Scientist: How does a binder grip a mostly helical surface where acidic and basic side chains lie among hydrophobic ones? The target is a bacterial ABM domain-containing protein, and the binder is a nanobody.

The target sequence is: MWRSDDGPILFRNTMRITDGHLEEFRDAVRRAVEFVEAHGPQLMVDVFVDEERMVAHSYQLYRDSDAIREHWQLSDPYIRGVMEHCAVESFEVHGDPDDDIRAGLRPMAEGGVPLTITGRTVGFARFV

The starting nanobody is: QVQLQESGGGLVQAGGSLRLTCALSERLSRAYALGWFRQPPGKEREFVASLRLSDGSTHYTDSVKGRFTISRDNAENTLYLQMNSLKTEDTAVYYCAARLGPFGYSAEDYHYWGQGTQVTVSS

Co-folded model of the target and the binder:
């Protein structure tokens, strides 16, 4: 069980899929998730696609802020490959990322993407 | 508190060379991108060069392509700007800076900045 100042950080990224790019988006996401499963620092990555609305939700659980930085560096070409087929519609952070992660996210919010950062009250995770 | 510190500026004749050095704090070894900017006399700060840490890729403003080279020494945690074939219009205060995430490209998107080093190119 985690308290408010400890525990992992959860990102929820809502993406608008570019019209006509559904297959390209699915392929890019699959490649990115396969890479991260093999090499990345995340505790969990899960991606859901609503084909009728052309919207995807990505959930990524990080042990800490260092894991986020590692992902941004290590997975950069895969992240850019996914972003060729979508735009970020909103971005939610749950937990307490450090000041450098907050500063790294700020340009997205200044570019007009709704960004929220919400602290943990309590939580746990149990994986199969 | 100082995260980036420039050195190597000075007076140089046109056609000459100068190498700028930026000492990076340990914190910035995990930055997303590093860059050089310059502020010519009476003008706004402008982009010169950047280096993305994930793959080492570099980008340059058109006026310095072929003359300037940005590079990084991973072991020494140091950023360089090699400036060759210097012109009087290269006269400026040069700043190193760090961008902490994959979002944004302009000076406003860089979070940590050095104090600057003066480069003066005489004719």
């Amino acid at each position: 069980m985690w308290r408010s100042d400890d525990g992992p950080i959860l990102f929820r990224n809502t993406m608008r899929i570019t019209d006509g790019h559904l297959e390209e988006f699915r392929d890019a996401v699959r490649r990115a998730v396969e890479f991260v499963e093999a090499h990345g620092p995340q505790l969990m990555v899960d991606v859901f696609v609503d084909e009728e609305r052309m919207v995807a939700h990505s959930y990524q659980l990080y042990r800490d802020s260092d894991a986020i930085r590692e992902h941004w560096q290590l997975s950069d070409p895969y992240i850019r490959g996914v972003m060729e087929h979508c735009a970020v519609e909103s971005f939610e952070v749950h937990g307490d990322p450090d000041d450098d992660i907050r500063a790294g996210l700020r340009p997205m919010a200044e570019g007009g993407v709704p960004l929220t950062i919400t602290g943990r009250t309590v939580g746990f995770a149990r994986f199969v | 508190q100082v995260q980036l510190q420039e050195s190597g500026g000075g007076l140089v004749q046109a056609g000459g060379s100068l190498r700028l050095t930026c000492a990076l704090s340990e914190r910035l070894s995990r930055a997303y991108a590093l860059g050089w900017f310059r502020q010519p006399p009476g003008k706004e700060r402008e982009f010169v060069a950047s280096l993305r840490l994930s793959d080492g890729s570099t980008h340059y403003t058109d006026s310095v392509k072929g003359r300037f080279t940005i590079s990084r020494d991973n072991a020494e945690n140091t950023l360089y700007l090699q400036m060759n074939s210097l012109k009087t219009e290269d006269t400026a205060v040069y700043y190193c800076a760090a961008r902490l995430g994959p979002f944004g490209y302009s000076a406003e998107d860089y979070h940590y900045w050095g104090q600057g080093t003066q480069v003066t190119v005489s004719s």

Colleague: It has to cover nonpolar surface while leaving each charge a partner or access to water. Every structure and outcome here is a computed prediction, with no binding measured. Numbering runs sequentially along each chain, not by an antibody scheme.

At the start, the binder's CDR1 loop meets target Arg69, Trp72, Gln73, Asp76 and Asp100, and CDR2 gathers around Asp76. CDR3 reaches target Trp72 and the helical stretch from Asp100 to Glu110.

Scientist: What would you expect Asp109 to Leu, in CDR3, to do to the strength of binding?

Colleague: It is predicted to weaken it greatly. Binder Asp109 rests against target Pro107, near the like charge of Glu110. Leucine removes that repulsion, yet the nanobody no longer has a reliable placement. Perhaps a bulky hydrophobic side chain fits poorly here.

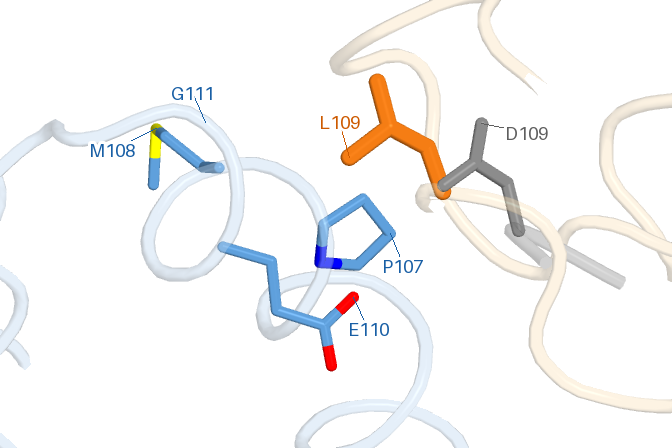
Asp109 to Leu, with the old side chain in gray, the new one in orange, and target Pro107, Met108, Glu110 and Gly111 in blue. Only one of the repeated predictions is pictured each time, with dashes for its possible hydrogen bonds; some don't hold up in repeat predictions, and the text doesn't count them.

Scientist: If Ser54 to Asn, in CDR2, were the only difference from the starting design, would binding remain the same?

Colleague: No, predicted binding drops sharply. Binder Ser54 touches target Gln73 and Asp76 and hydrogen bonds to the latter. Asparagine contacts only Gln73, making hydrogen bonds that involve the backbone, and binder Arg52 also bonds to that residue's backbone. The larger amide may pull the loop into a less favorable arrangement despite these new bonds.

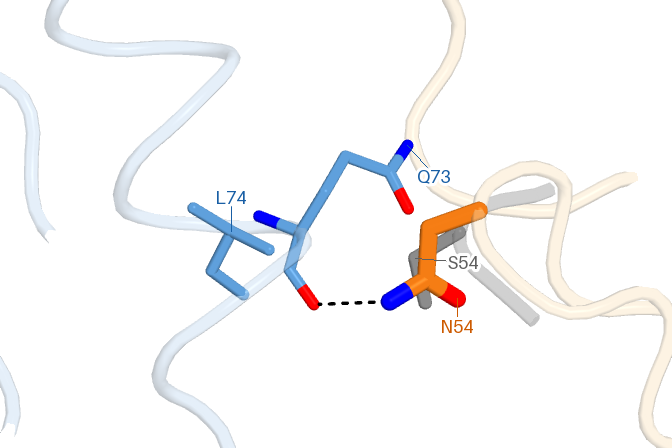
Ser54 to Asn, with the old binder laid onto the new pose, beside target Gln73 and Leu74.

Scientist: Tell me if Tyr32 to Lys, in CDR1, compromises binding.

Colleague: Yes, severely, in the prediction. Binder Tyr32 lies against target Trp72 and Asp76 and hydrogen bonds to the aspartate. Lysine could in principle pair with that acid, but no convincing complex emerges. A flexible chain probably cannot replace the ring's broad packing surface.

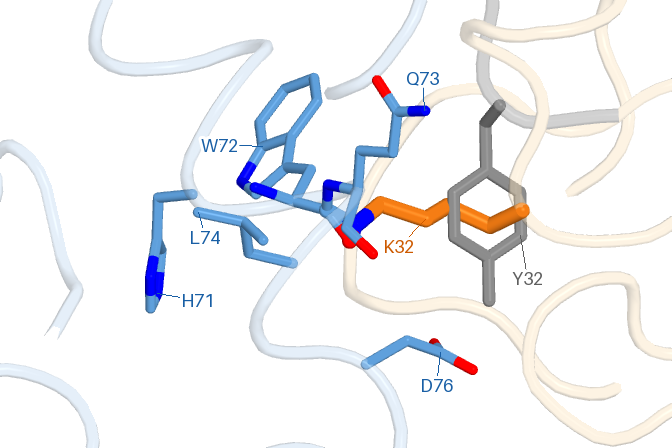
Tyr32 to Lys, with target His71, Trp72, Gln73, Leu74 and Asp76.

Scientist: Is the interaction likely to be reinforced by Leu100 to Ile, in CDR3?

Colleague: No, it is predicted to be undermined. Both side chains sit against the target's Asp100, but with isoleucine, binder Arg30 loses its backbone hydrogen bond to target Gln73, and binder Ser54 stops touching that glutamine. Branching nearer the backbone may shift how the loops sit.

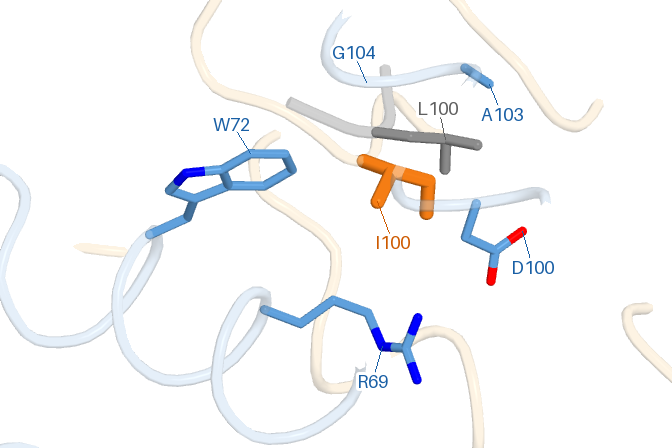
Leu100 to Ile, with target Arg69, Trp72, Asp100, Ala103 and Gly104.

Scientist: What should Gly101 to Tyr, next along the loop, do to binding, if anything?

Colleague: Expect much weaker binding. Binder Gly101 only grazes target Trp72 and Gly104, and with tyrosine the binding mode becomes uncertain. A light contact need not mean spare room: glycine may be what lets the loop approach the helix so closely.

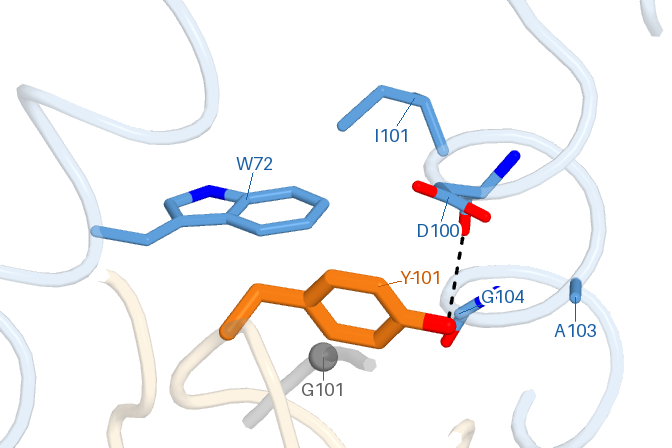
Gly101 to Tyr, with target Trp72, Asp100, Ile101, Ala103 and Gly104.

Scientist: With Tyr32 to Arg as the only mutation, would binding stay the same?

Colleague: No, computed binding falls a long way, and no dependable arrangement replaces tyrosine's contacts with target Trp72 and Asp76. With lysine faring similarly, this CDR1 position seems to need the ring and its hydroxyl more than a charge opposite the acid.

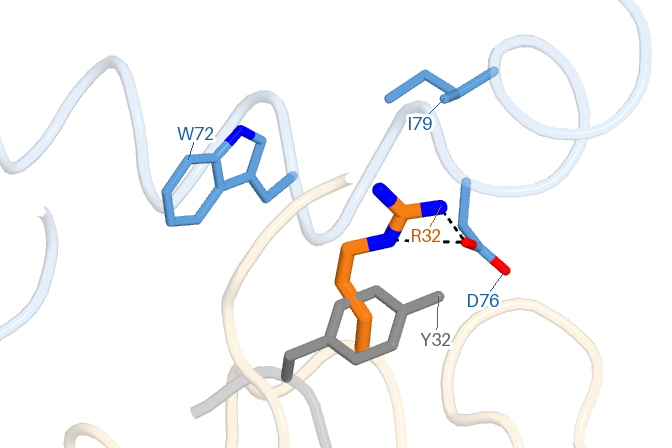
Tyr32 to Arg, with target Trp72, Asp76 and Ile79.

Scientist: Does Tyr112 to Ser, in CDR3, compromise binding?

Colleague: Yes, the variant is predicted to bind less well. Binder Tyr112 hydrogen bonds to target Asp100, whereas serine makes no lasting contact. Both carry a hydroxyl, but serine is presumably too short to deliver it to the carboxylate.

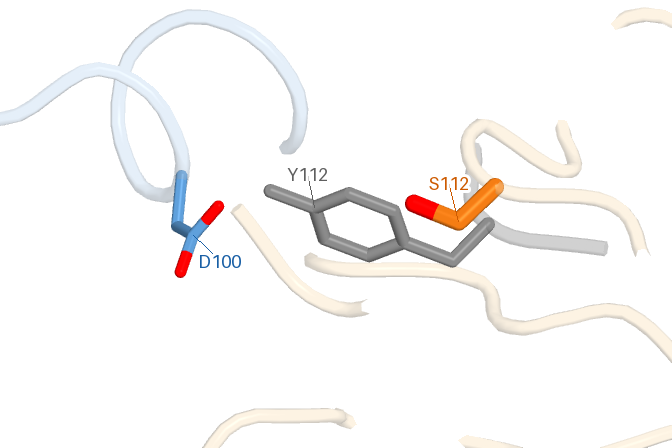
Tyr112 to Ser, with target Asp100.

Scientist: Are Leu100 to Tyr and Gly101 to Ala together likely to reinforce the interaction?

Colleague: No, the prediction has it badly undermined. The original CDR3 pair leans on target Asp100 and brushes Trp72 and Gly104, while the variant finds no clear docking position. Crowding is plausible, since both residues grow, but neither can be blamed alone.

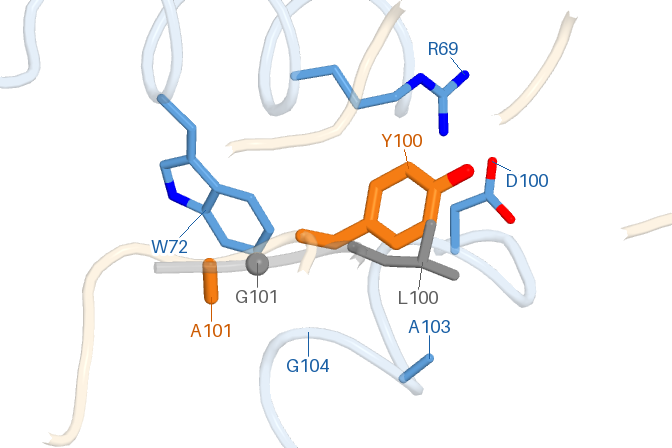
Leu100 to Tyr and Gly101 to Ala, with target Arg69, Trp72, Asp100, Ala103 and Gly104.

Scientist: What would you expect from Ala107 to Glu, also in CDR3?

Colleague: Probably nothing, as predicted binding is about the same. Neither residue keeps in contact with the target, so the added charge likely stays in water. Binder Arg30 gains a contact with target Asp66, to no evident benefit. The starting nanobody remains the best design so far.

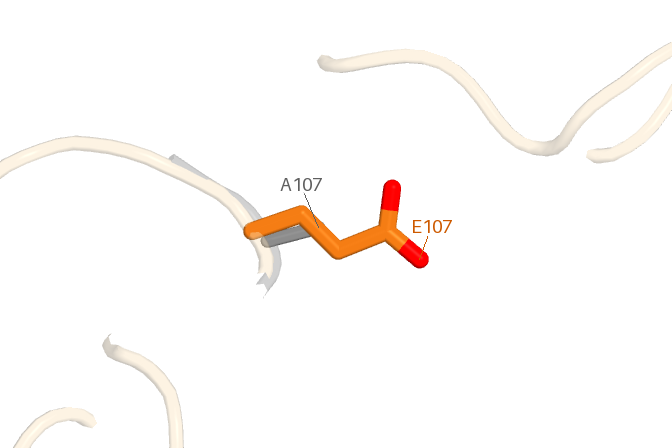
Ala107 to Glu, with no target residue close enough to be drawn.

Scientist: If Asp55 to Glu in CDR2 and Gly101 to Ala in CDR3 were the only differences, would binding hold steady?

Colleague: No, it is expected to decrease greatly, and the complex cannot be placed with confidence. Binder Asp55 sits near the like charge of target Asp76, and glutamate keeps that charge. Every variant replacing Gly101 fares poorly, which casts suspicion on the alanine without isolating it.

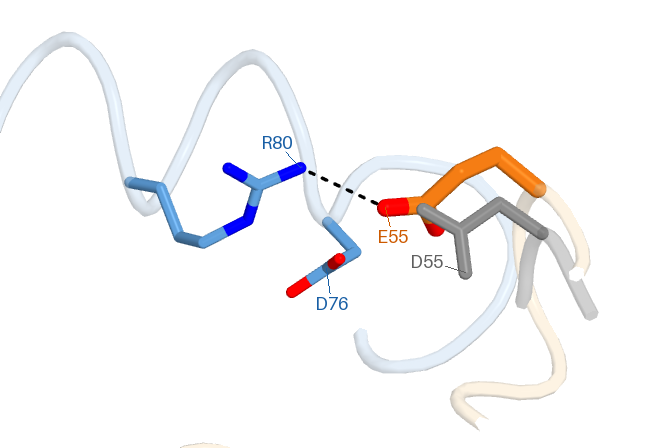
Asp55 to Glu, with target Asp76 and Arg80.

Scientist: Tell me whether Arg52 to Tyr, in CDR2, compromises binding.

Colleague: Yes, modelled binding suffers heavily. Binder Arg52 forms a salt bridge with target Asp76, though it also lies near the positive Arg80. Neutral tyrosine cannot make that bridge, and the nanobody has no settled position, suggesting that the ion pair outweighs the nearby repulsion.

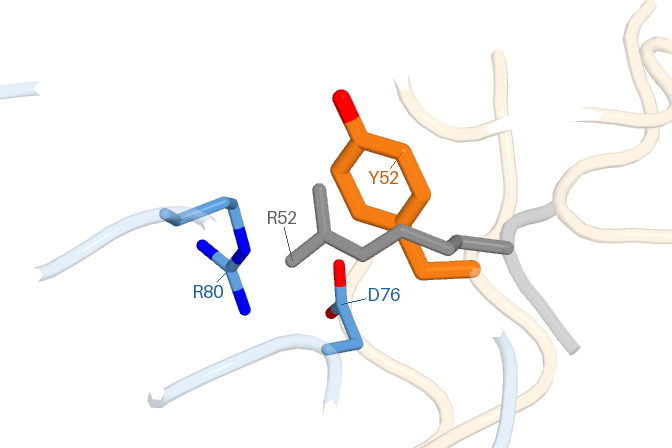
Arg52 to Tyr, with target Asp76 and Arg80.

Scientist: Is Asp109 to Ala likely to reinforce the interaction?

Colleague: Yes, predicted binding strengthens, and this becomes the best design so far. Alanine just brushes target Pro107 and removes the negative charge beside Glu110. Leucine removes it too, so the gain seems to require a side chain that is small as well as neutral. Elsewhere, binder Ser54 stops packing against target Asp76, and binder Asp55 is no longer close to that acid.

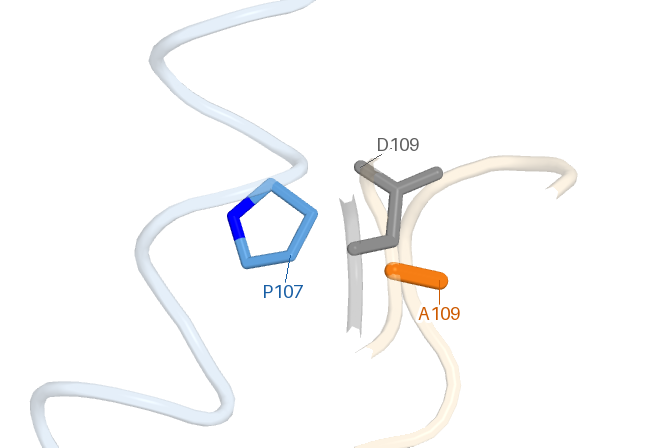
Asp109 to Ala, with target Pro107.

Scientist: With Ala109 carried forward, what would Arg27 to Phe, in CDR1, do to binding?

Colleague: Weaken it greatly, according to the prediction. Binder Arg27 makes a salt bridge with target Asp100. Phenylalanine lies against Asp100 and Arg69 but offers the acid no countercharge, which probably explains the loss. A new salt bridge between binder Asp55 and target Arg80 does not rescue it.

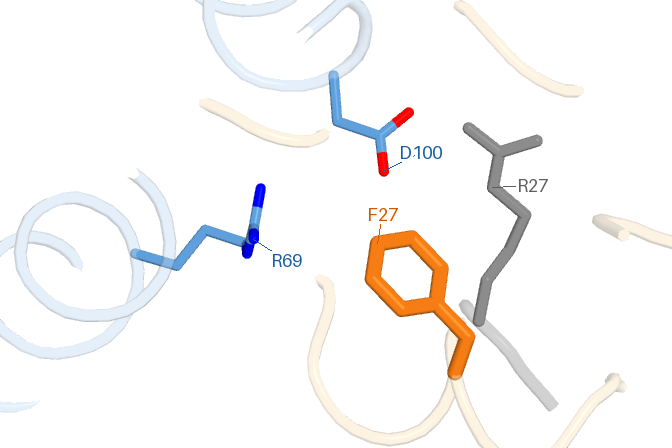
Arg27 to Phe, with target Arg69 and Asp100.

Scientist: If Leu100 to Phe and Phe103 to Trp were the only differences from the best design so far, would binding be unchanged?

Colleague: No, it is computed to be far weaker. In CDR3, Phe100 keeps the contact with target Asp100 and adds Arg69, while Trp103 keeps target Leu105 and Met108 and adds Trp72. These contacts do not explain the decline, and the two mutations' effects cannot be separated.

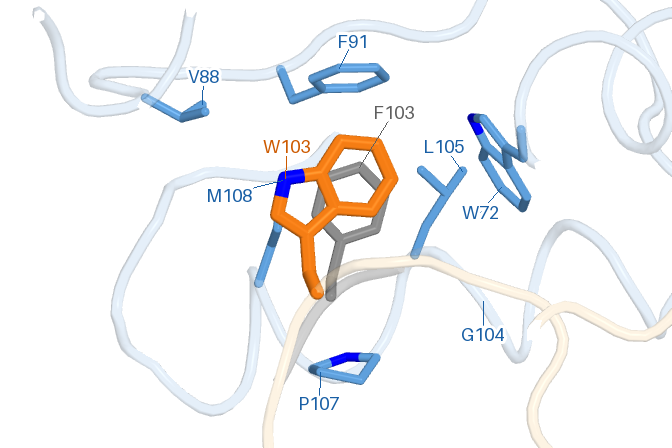
Phe103 to Trp, with target Trp72, Val88, Phe91, Gly104, Leu105, Pro107 and Met108.

Scientist: Does Ser54 to Gly compromise binding?

Colleague: It doesn't; it is predicted to strengthen it, so Gly54 joins Ala109. In the Ala109 design, binder Ser54 only rests against target Gln73. Glycine hardly reaches that residue, and binder Arg52 now packs against its salt bridge partner, target Asp76. Given the result with asparagine, less bulk here may let CDR2 settle more closely.

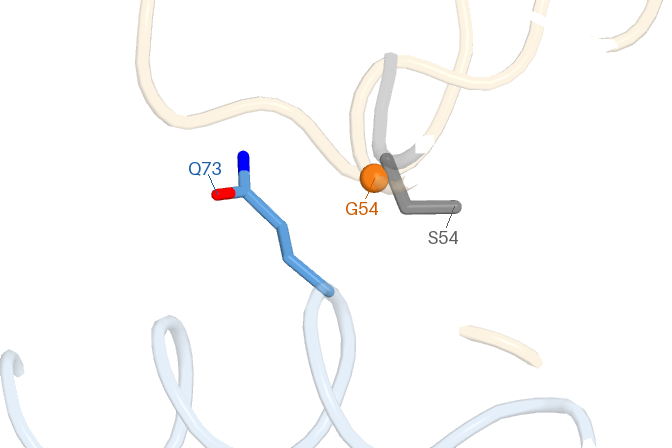
Ser54 to Gly, with target Gln73.

Scientist: Is the interaction likely to be reinforced by Arg30 to Gly in CDR1 together with Arg52 to Lys in CDR2?

Colleague: Yes, the modelled interaction is stronger, and both are kept. Binder Arg30 has a salt bridge to target Asp66 and a backbone hydrogen bond to Gln73, but presses against the like-charged Arg69. Glycine only skims Arg69 and Gln73, and binder Ser29 now makes a backbone hydrogen bond with Gln73. Lys52 preserves arginine's packing and salt bridge with target Asp76, still near Arg80. Relief of repulsion at Arg69 may help, but neither mutation can take the credit alone.

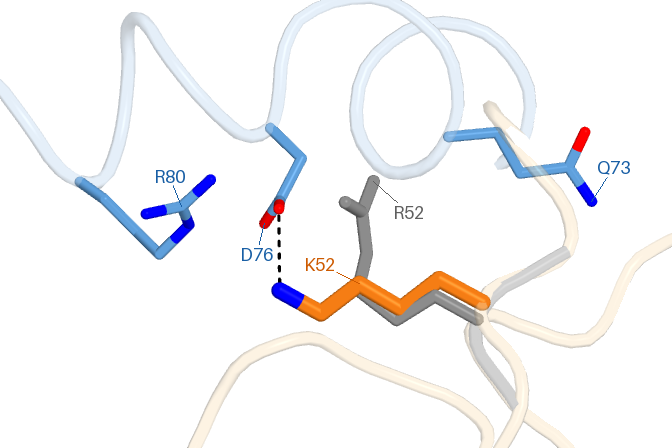
Arg52 to Lys, with target Gln73, Asp76 and Arg80.

Scientist: Which design is best overall?

Colleague: The one combining Arg30 to Gly, Arg52 to Lys, Ser54 to Gly and Asp109 to Ala. It is predicted to bind far better than the start, with a confidently modelled interface.

Its sequence is: QVQLQESGGGLVQAGGSLRLTCALSERLSGAYALGWFRQPPGKEREFVASLKLGDGSTHYTDSVKGRFTISRDNAENTLYLQMNSLKTEDTAVYYCAARLGPFGYSAEAYHYWGQGTQVTVSS

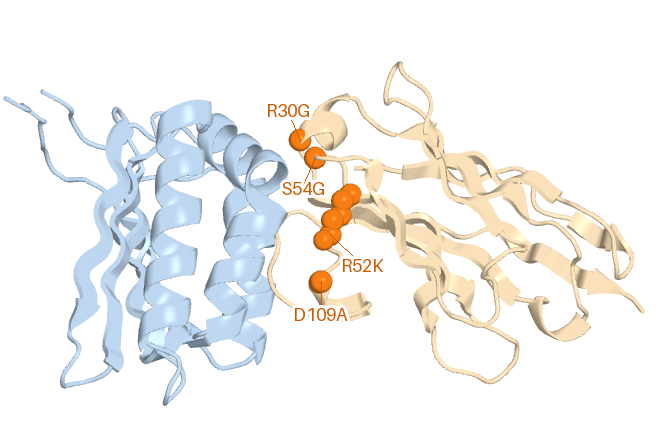
The whole final complex, with the target in pale blue, the binder in pale orange, and side chains that differ from the start as orange spheres.

Scientist: So what does this target want from a binder?

Colleague: The predictions favor giving each of two target acids a positive partner and a tyrosine hydrogen bond: binder Lys52 and Tyr32 for Asp76, and binder Arg27 and Tyr112 for Asp100, with binder Leu100 packed alongside. Nonpolar contact comes from binder Tyr32, Pro102 and Phe103 around target Trp72, with Phe103 also reaching Leu105 and Met108. Binder Ser29 and Ala31 hold target Gln73 through backbone hydrogen bonds, and binder His111 touches target Ala103 and bonds to Arg106.

Around these contacts, the predictions favor small residues: glycine at binder positions 54 and 101, alanine at 109, and possibly glycine at 30. They disfavor trading the salt bridges at 27 and 52 for aromatic rings, replacing Tyr32 with a positive residue, shortening Tyr112, and reshaping or enlarging the pair at 100 and 101. On this surface, additional contacts alone do not ensure better predicted binding.